# Editing an antibody against a wheat phosphotransfer protein

The surface this antibody covers is mostly helix, with a short loop at one edge. Aspartates and glutamates are scattered across it, among methionines, leucines and small polar residues. It belongs to a histidine-containing phosphotransfer protein from Triticinae, the group that includes wheat, and the sequence may represent just one domain.

Target sequence: MFLHEADMMLNDITSLMNLPVVDFEMVGELVHQLKACSSSVGARKVNLACVHFQQFYEGKSKERCLMALNVLRNEFYDVRDRLQTIMQVASYVPMLAFD

The binder is an antibody Fv, made of heavy and light variable domains.

Starting sequences: VH: QVQLTESGPGLVAPSQSLSITCTVSGFSVSSYAVHWVRQPPGKGLEWLVVIFSRGKTDYNSALKSRLSISKDNSKSQVFLKMNSLQTDDTAMYYCARGLSMQYWGQGTTLTVSS VL: DIELTQSPATLSVTPGDSVSLSCRASQSVYDALHWYQQKSHESPRLLIKYANQLLSGIPSRFSGSGSGTDFTLSINSVETEDFGMYFCQQNGNRPWTFGGGTKLEIK

A model of the two together, with the target as the first chain:
Amino acid sequence: MFLHEADMMLNDITSLMNLPVVDFEMVGELVHQLKACSSSVGARKVNLACVHFQQFYEGKSKERCLMALNVLRNEFYDVRDRLQTIMQVASYVPMLAFD
Amino acid sequence: QVQLTESGPGLVAPSQSLSITCTVSGFSVSSYAVHWVRQPPGKGLEWLVVIFSRGKTDYNSALKSRLSISKDNSKSQVFLKMNSLQTDDTAMYYCARGLSMQYWGQGTTLTVSS
Amino acid sequence: DIELTQSPATLSVTPGDSVSLSCRASQSVYDALHWYQQKSHESPRLLIKYANQLLSGIPSRFSGSGSGTDFTLSINSVETEDFGMYFCQQNGNRPWTFGGGTKLEIK
């Protein structure tokens, strides 16, 4: 749920940042949504990256927002990789319990 | 579960004002944008207005002089007001959540007739 | 305001056919073009955002393409549940606008 929705939001932010004239209100809206979602599931590093991103889009700096987007994306992928590993282990453990 | 529900007066006389409410659950209106969109009978969709999570608004340019949007975060409600109603304002009125309008209410019908 | 012109207005097909629906913008909306389905007496349903990003839960027979002013929604092997109205919508320039729609109906 979170992983899929957050991935979609990051793709949307990327699309908005690639427009010739960046609409920082729309970018801020999506970052604010992602921040809210990350708080509700305890993805602390993603949440912190959203908080830092907010400082840059309020200043309307495309360059700094692109740098912040890279940080946010990396934090999300790290969370995704850890959660996918956990889900793989959990799936394997039930199979072993059948023995 | 994300849910949006529109409610309004149903029937209104010309020249009067519309007030309709979008009541939401499963999310905070302080965290997500909400739009109003209308659809006249048998016709297409017309975007009316958005209120962003942080309170900024944008309006359909042709209707801006007659529209206003507001919200009450504590009541989980978004309000649409439209002044100077005419018969061609007869439509289904929807609220929708998210910048991409992924979640929609069922709509509420407004008929403008004497 | 950016005008979105959808064509054809009506498309009559038999289940199993593959179809393409067109949306043309009066000026570039880059990739900020989105597609909705609306069945009779239902609310619109978002299918595709940013030209080609399929939403979760939407069948893979739906796809989108295009950028700038010319966009296409494709349905590979139409199913009976696919009949209804299809709208494009842009949020690349304010105000946000919808196209007039294409009706997909059974032949």

All structures and binding effects described here are computed predictions, and none has been measured. A script picks the edits, and each variant is compared with the parent, the best design up to that point. Binder residues are labelled heavy or light and numbered sequentially along each chain, without an antibody numbering scheme.

## Heavy Gln102→Tyr

Heavy Gln102, in CDR-H3, makes no lasting contact with the target. With tyrosine in its place the variant ranks higher and becomes the parent. The tyrosine has no steady partner in this model either, so the contacts do not explain the gain.

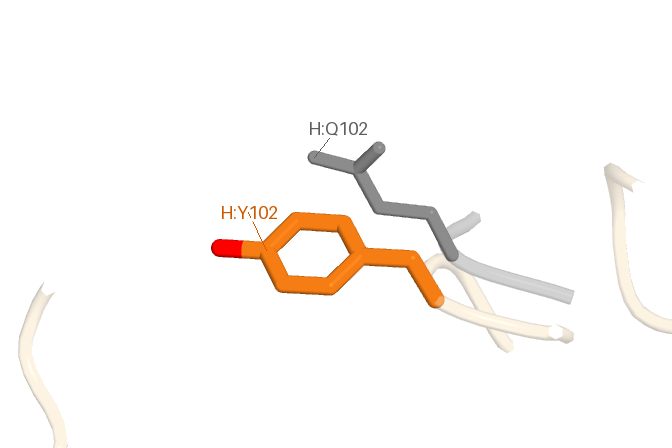
Heavy Gln102→Tyr, with the old side chain gray and the new one orange; target residues, blue in close-ups, are too distant to appear here. Throughout, dashed lines are the polar contacts of just the one model drawn; the text counts only contacts that most of the models share.

## Heavy Arg54→Asp

In CDR-H2, heavy Arg54 forms a salt bridge with target Glu25, rests against target His32 and hydrogen-bonds to target Tyr57. Aspartate ranks far lower, and the parent stays. The new residue holds no steady contact, and heavy Ser53 loses its hydrogen bond to target His32. A short, negative side chain is probably a poor substitute for a long, positive one beside a glutamate.

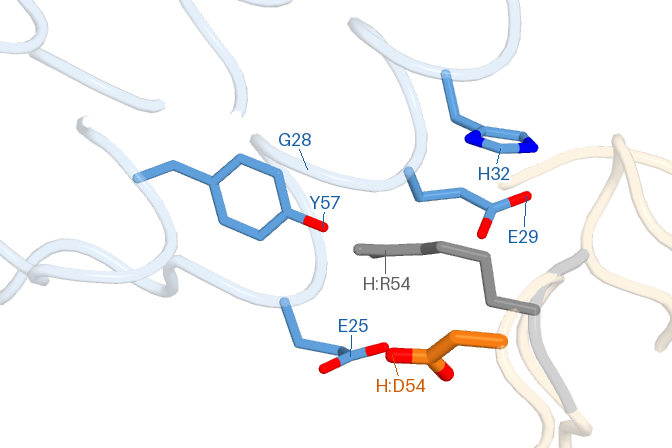
Heavy Arg54→Asp, with target Glu25, Gly28, Glu29, His32 and Tyr57.

## Heavy Phe52→Tyr

This edit adds a hydroxyl to heavy Phe52, a CDR-H2 ring lying against target Glu25 and Glu29. The ranking is essentially unchanged, so phenylalanine remains. Tyrosine keeps the contact with Glu29 but not Glu25, and its hydroxyl finds no evident partner.

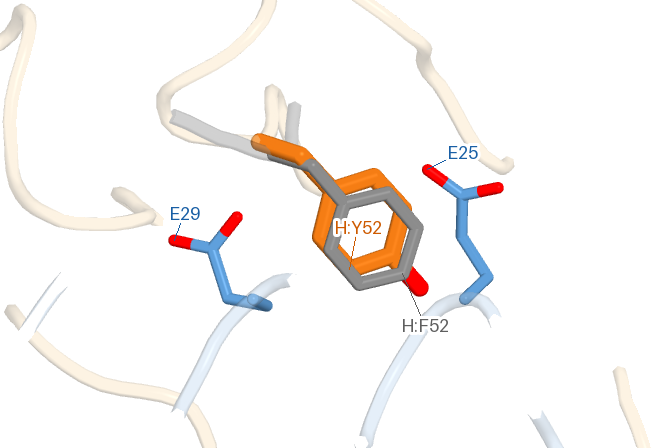
Heavy Phe52→Tyr beside target Glu25 and Glu29.

## Light Tyr50→Val

Light Tyr50, in CDR-L2, spreads over target Asp12, Ser15 and Leu16. The modelled interface deteriorates with valine, and the edit is dropped. Valine only grazes target Asp12, light Lys49 stops packing against that residue, and light Gln53 loses its hydrogen bond to target Ser15. The small, branched side chain seems unable to cover the helix as the ring does.

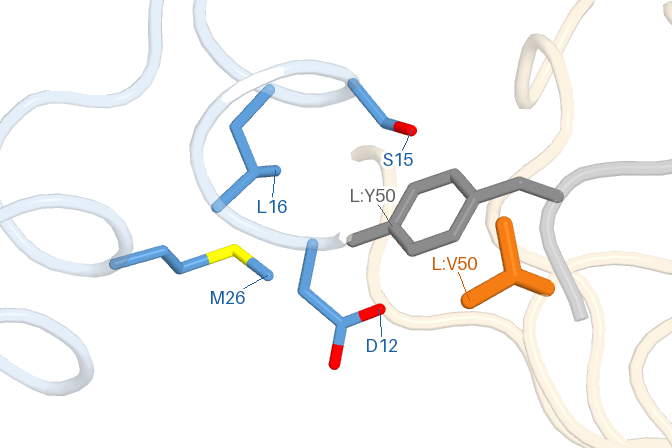
Light Tyr50→Val, with target Asp12, Ser15, Leu16 and Met26.

## Heavy Arg54→Thr

Small, neutral threonine now replaces heavy Arg54, the partner of target Glu25, His32 and Tyr57. This variant ranks far below the parent and is discarded. Threonine merely brushes target Glu29, and a new salt bridge between heavy Arg97 and target Glu5 does not compensate. Since both neutral and acidic replacements cost so much, the likely cause is the loss of arginine's reach and positive charge.

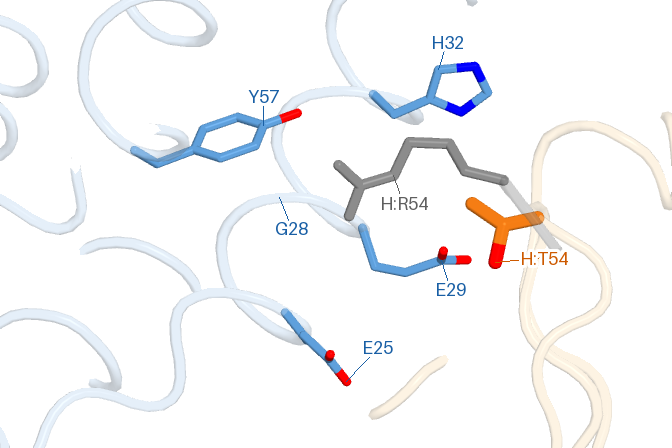
Heavy Arg54→Thr among target Glu25, Gly28, Glu29, His32 and Tyr57.

## Heavy Ser31→Thr and light Asp31→Gly

Heavy Ser31, in CDR-H1, skims target Glu29, His32, Gln33 and Ala36, while light Asp31, in CDR-L1, just reaches target Leu19. Together the edits improve the modelled interface, and both enter the parent.

Threonine settles against target Gln33 and Ala36, and glycine remains at the margin of target Leu19. Heavy Tyr32 gains contact with target Cys37, heavy Arg54 hydrogen-bonds to the backbone of target Gly28, and heavy Arg97 pairs with target Glu5. Some packing on target Leu19, Met26 and Glu29 is lost. The extra methyl group may help, as may removing an acid near an acidic surface, but this variant cannot separate them.

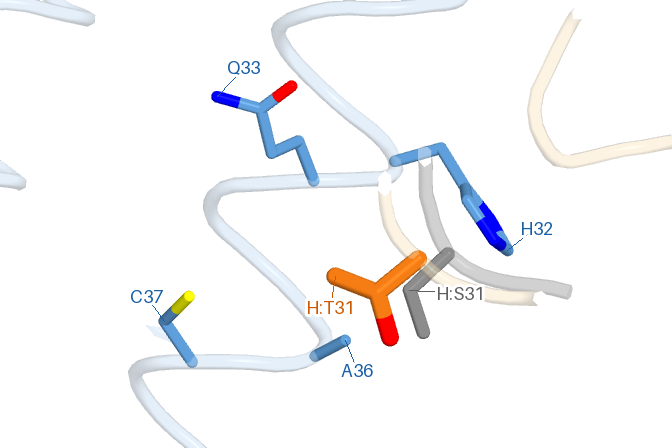
Heavy Ser31→Thr, with target His32, Gln33, Ala36 and Cys37.

## Heavy Phe52→Tyr, revisited

Heavy Phe52 still lies against target Glu25 and Glu29 when tyrosine is tried in the updated parent. Again the ranking holds level, and the edit is not kept. As before, the new ring packs only against Glu29, and the hydroxyl appears to add nothing.

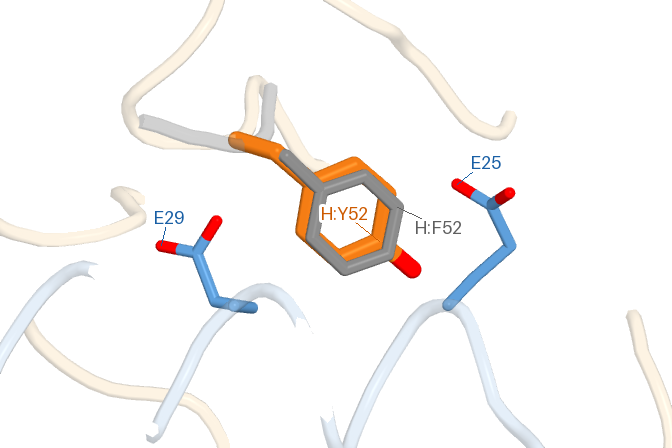
Heavy Phe52→Tyr, with target Glu25 and Glu29.

## Light Gly31→Lys and light Tyr50→Trp

Light Gly31 sits at the fringe of target Leu19, and light Tyr50 here covers target Ser15 and Leu16. The double variant ranks about even with the parent, so neither edit is adopted.

Tryptophan preserves the packing and adds a hydrogen bond to target Asp12, while lysine hardly engages target Leu19. Light Tyr30 gains packing on that leucine, and light Lys49 loses its packing on Asp12. A different large aromatic looks acceptable at light position 50, though the two edits could be offsetting each other.

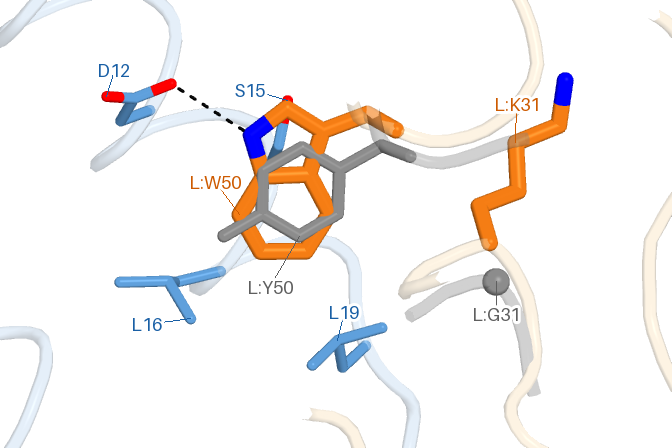
Light Tyr50→Trp and light Gly31→Lys, with target Asp12, Ser15, Leu16 and Leu19.

## Heavy Arg97→Tyr and light Arg94→Lys

Both arginines form salt bridges: heavy Arg97 in CDR-H3 with target Glu5, and light Arg94 in CDR-L3 with target Asp23. The modelled interface deteriorates sharply when they are replaced, and the parent keeps both.

Tyrosine finds no stable partner, and lysine, although still positive, makes only glancing contact with target Asp23. Heavy Tyr103 also loses its hydrogen bond to target Glu5, heavy Arg54 its bond to target Gly28, and heavy Tyr32 its contact with target Cys37. The broken salt bridges are a plausible cause, but each edit's share is unknown.

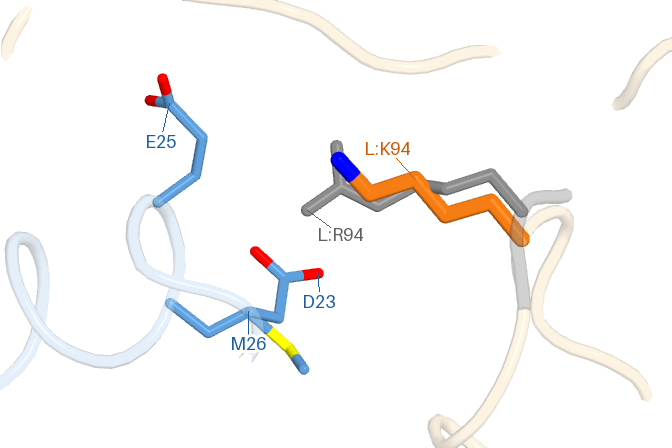
Light Arg94→Lys near target Asp23, Glu25 and Met26.

## Heavy Ser100→Leu

Heavy Ser100, in CDR-H3, hydrogen-bonds to target Asp12. Leucine ranks higher and is carried forward. It scarcely meets Asp12 itself, but heavy Tyr102 now hydrogen-bonds to that acid, and light Tyr30 picks up target Val21. Packing is lost between heavy Leu99 and target Glu29, and between light Lys49 and target Asp12. The benefit may be indirect, through a change in how the loop sits.

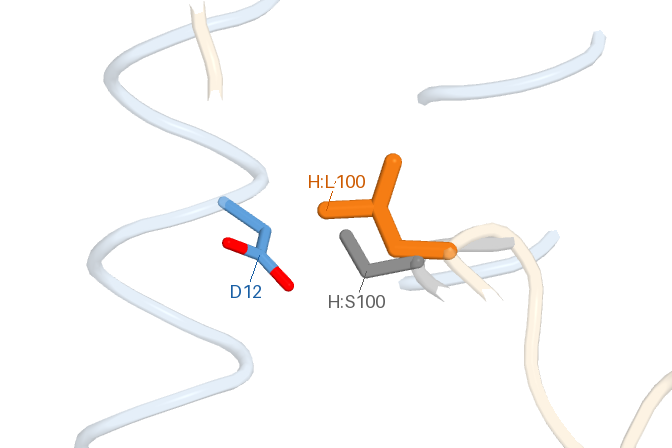
Heavy Ser100→Leu beside target Asp12.

## Heavy Thr31→Leu

A larger side chain replaces heavy Thr31, which rests on target Gln33 and Ala36. The variant ranks lower and is set aside. Leucine contacts target His32 and Ala36 and makes a backbone hydrogen bond to Gln33, while heavy Leu99 regains target Glu29. However, heavy Tyr32 loses target Cys37, and heavy Ser53 loses its bond to target His32. The added bulk probably disturbs its neighbours more than it contributes.

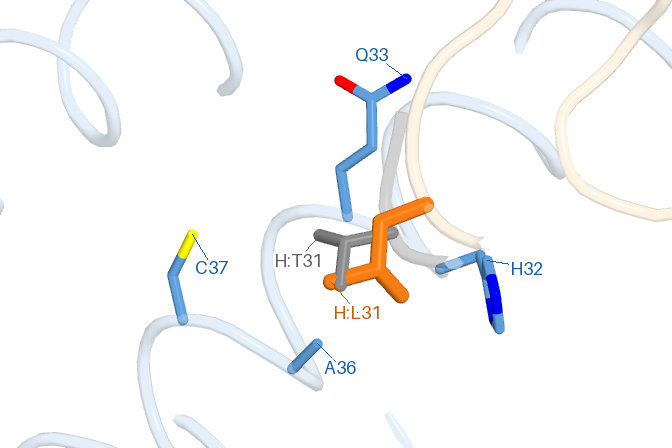
Heavy Thr31→Leu, with target His32, Gln33, Ala36 and Cys37.

## Light Gly31→Ile

With no side chain, light Gly31 makes only faint contact with target Leu19. Isoleucine leaves the ranking about where it is, and glycine stays. The new side chain does pack against Leu19, but light Tyr30 lets go of target Val21, so one hydrophobic contact may simply be traded for another.

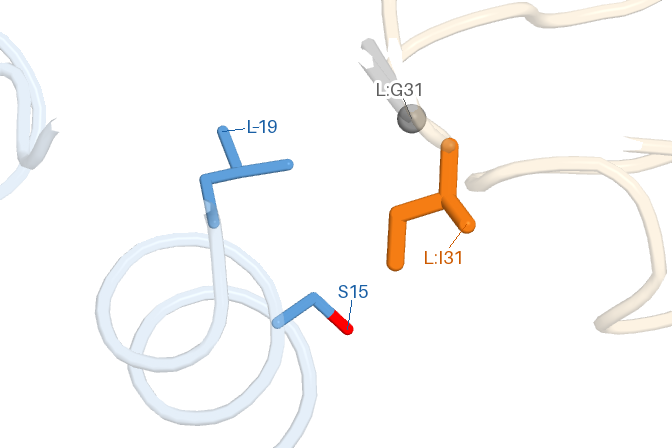
Light Gly31→Ile near target Ser15 and Leu19.

## Heavy Phe52→Asp and heavy Arg97→Ile

In this parent, heavy Phe52 leans on target Glu29 and heavy Arg97 forms its salt bridge with target Glu5. The paired edits rank lower, and neither is retained. Aspartate still touches Glu29 but brings like charges together, while isoleucine has no lasting target contact. Heavy Arg54 gains interactions with target Glu25 and Glu29, evidently not enough to compensate. Repulsion, the missing salt bridge or both could account for the decline.

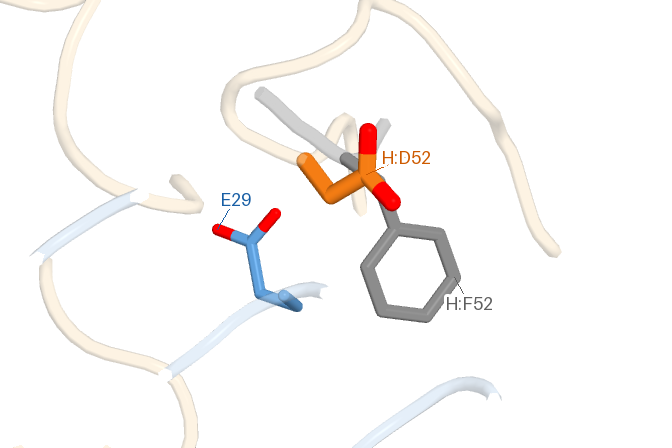
Heavy Phe52→Asp beside target Glu29.

## Heavy Thr31→Ser

This edit returns heavy Thr31, packed against target Gln33 and Ala36, to its starting identity. There is no appreciable change in rank, and the parent keeps threonine. Serine once more makes only slight contact with target Glu29, His32, Gln33 and Ala36. The methyl group therefore seems dispensable. That points to light Asp31→Gly as the source of the earlier joint gain, although it is never tested alone and the parent has since changed.

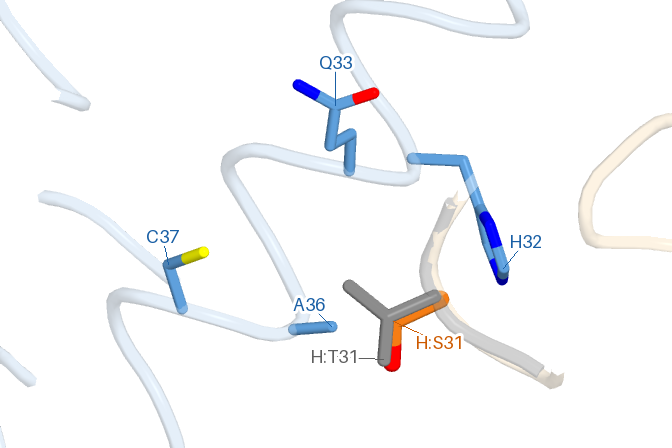
Heavy Thr31→Ser, with target His32, Gln33, Ala36 and Cys37.

## Heavy Tyr32→Met

Heavy Tyr32, in CDR-H1, spans target Met9, Gln33 and Cys37. With methionine the modelled interface deteriorates, so tyrosine stays. Of those partners methionine keeps only Gln33, and heavy Thr31 loses its own packing there. A broad, rigid ring probably bridges these helical segments better than a flexible chain.

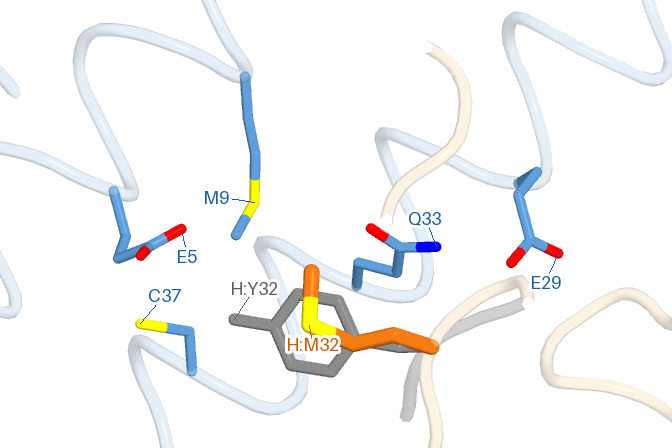
Heavy Tyr32→Met among target Glu5, Met9, Glu29, Gln33 and Cys37.

## Heavy Leu100→Ser and heavy Tyr102→Lys

Heavy Leu100 lies at the edge of target Asp12, while heavy Tyr102 hydrogen-bonds to that acid and rests against target Met8. Changing both gives a lower rank, and the parent stands. Serine does not recover its former bond to Asp12, and lysine only grazes Met8, though heavy Leu99 regains target Glu29. Losing the tyrosine's contacts may matter, but the serine also undoes an earlier gain, so the decline cannot be assigned to lysine alone.

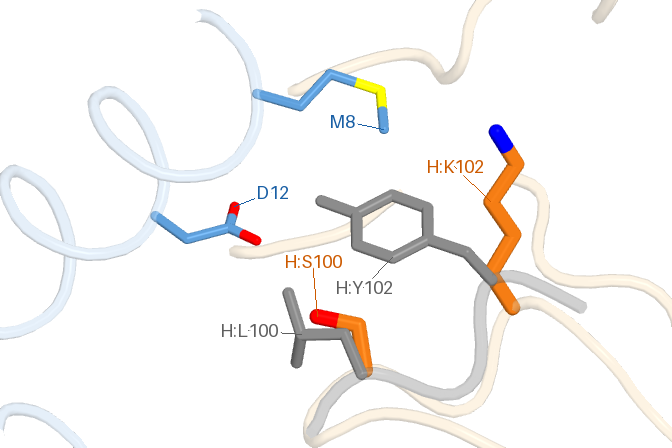
Heavy Tyr102→Lys and heavy Leu100→Ser, with target Met8 and Asp12.

## The resulting design

The best design overall carries heavy Ser31→Thr, heavy Ser100→Leu, heavy Gln102→Tyr and light Asp31→Gly. It ranks far higher than the start, and its interface is predicted with confidence.

Final sequences: VH: QVQLTESGPGLVAPSQSLSITCTVSGFSVSTYAVHWVRQPPGKGLEWLVVIFSRGKTDYNSALKSRLSISKDNSKSQVFLKMNSLQTDDTAMYYCARGLLMYYWGQGTTLTVSS VL: DIELTQSPATLSVTPGDSVSLSCRASQSVYGALHWYQQKSHESPRLLIKYANQLLSGIPSRFSGSGSGTDFTLSINSVETEDFGMYFCQQNGNRPWTFGGGTKLEIK

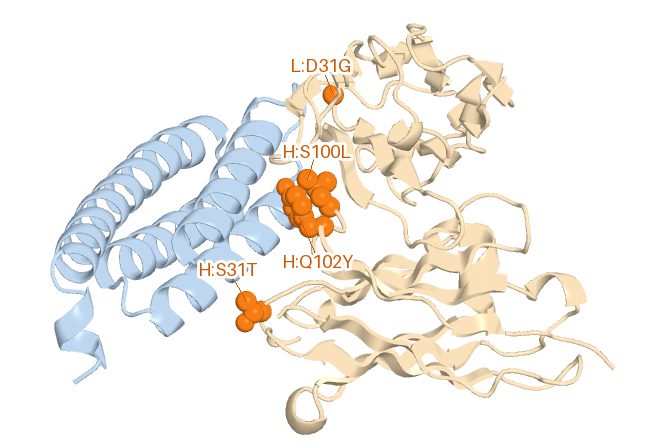
The whole final complex, with the target pale blue, the binder pale orange and the side chains that differ from the start as orange spheres.

## What this target wants from a binder

The predictions favor long, positive side chains facing the target's acids. In the final model, heavy Arg97 pairs with target Glu5, light Lys49 with target Asp12, heavy Lys56 with target Glu25, and light Arg94 with target Asp23 and Glu25. Single edits give the clearest support to heavy Arg54, even though its steady contact in that model is with target His32. The evidence for heavy Arg97 and light Arg94 comes from paired edits.

Aromatic rings are favored against the helices: tyrosine at heavy position 32, phenylalanine or tyrosine at heavy 52, and tyrosine or possibly tryptophan at light 50. Heavy Leu99 and light Trp96 cover target Met26, and heavy Ala33 and Ser53 hydrogen-bond to target Glu29, although no edit tests those positions.

In CDR-H3, the models prefer heavy Leu100 alongside heavy Tyr102, which reaches target Met8 and Asp12. Heavy position 31 suits a small residue such as serine or threonine. Light position 31 tolerates several side chains and may do better without an acid.

The changes to avoid, on these predictions, are shortening heavy Arg54, replacing the rings at heavy 32 or light 50 with aliphatic chains, crowding heavy 31 and, probably, placing an acid beside target Glu29. An added contact does not guarantee better predicted binding, so each edit is best judged together with what its neighbours gain and lose.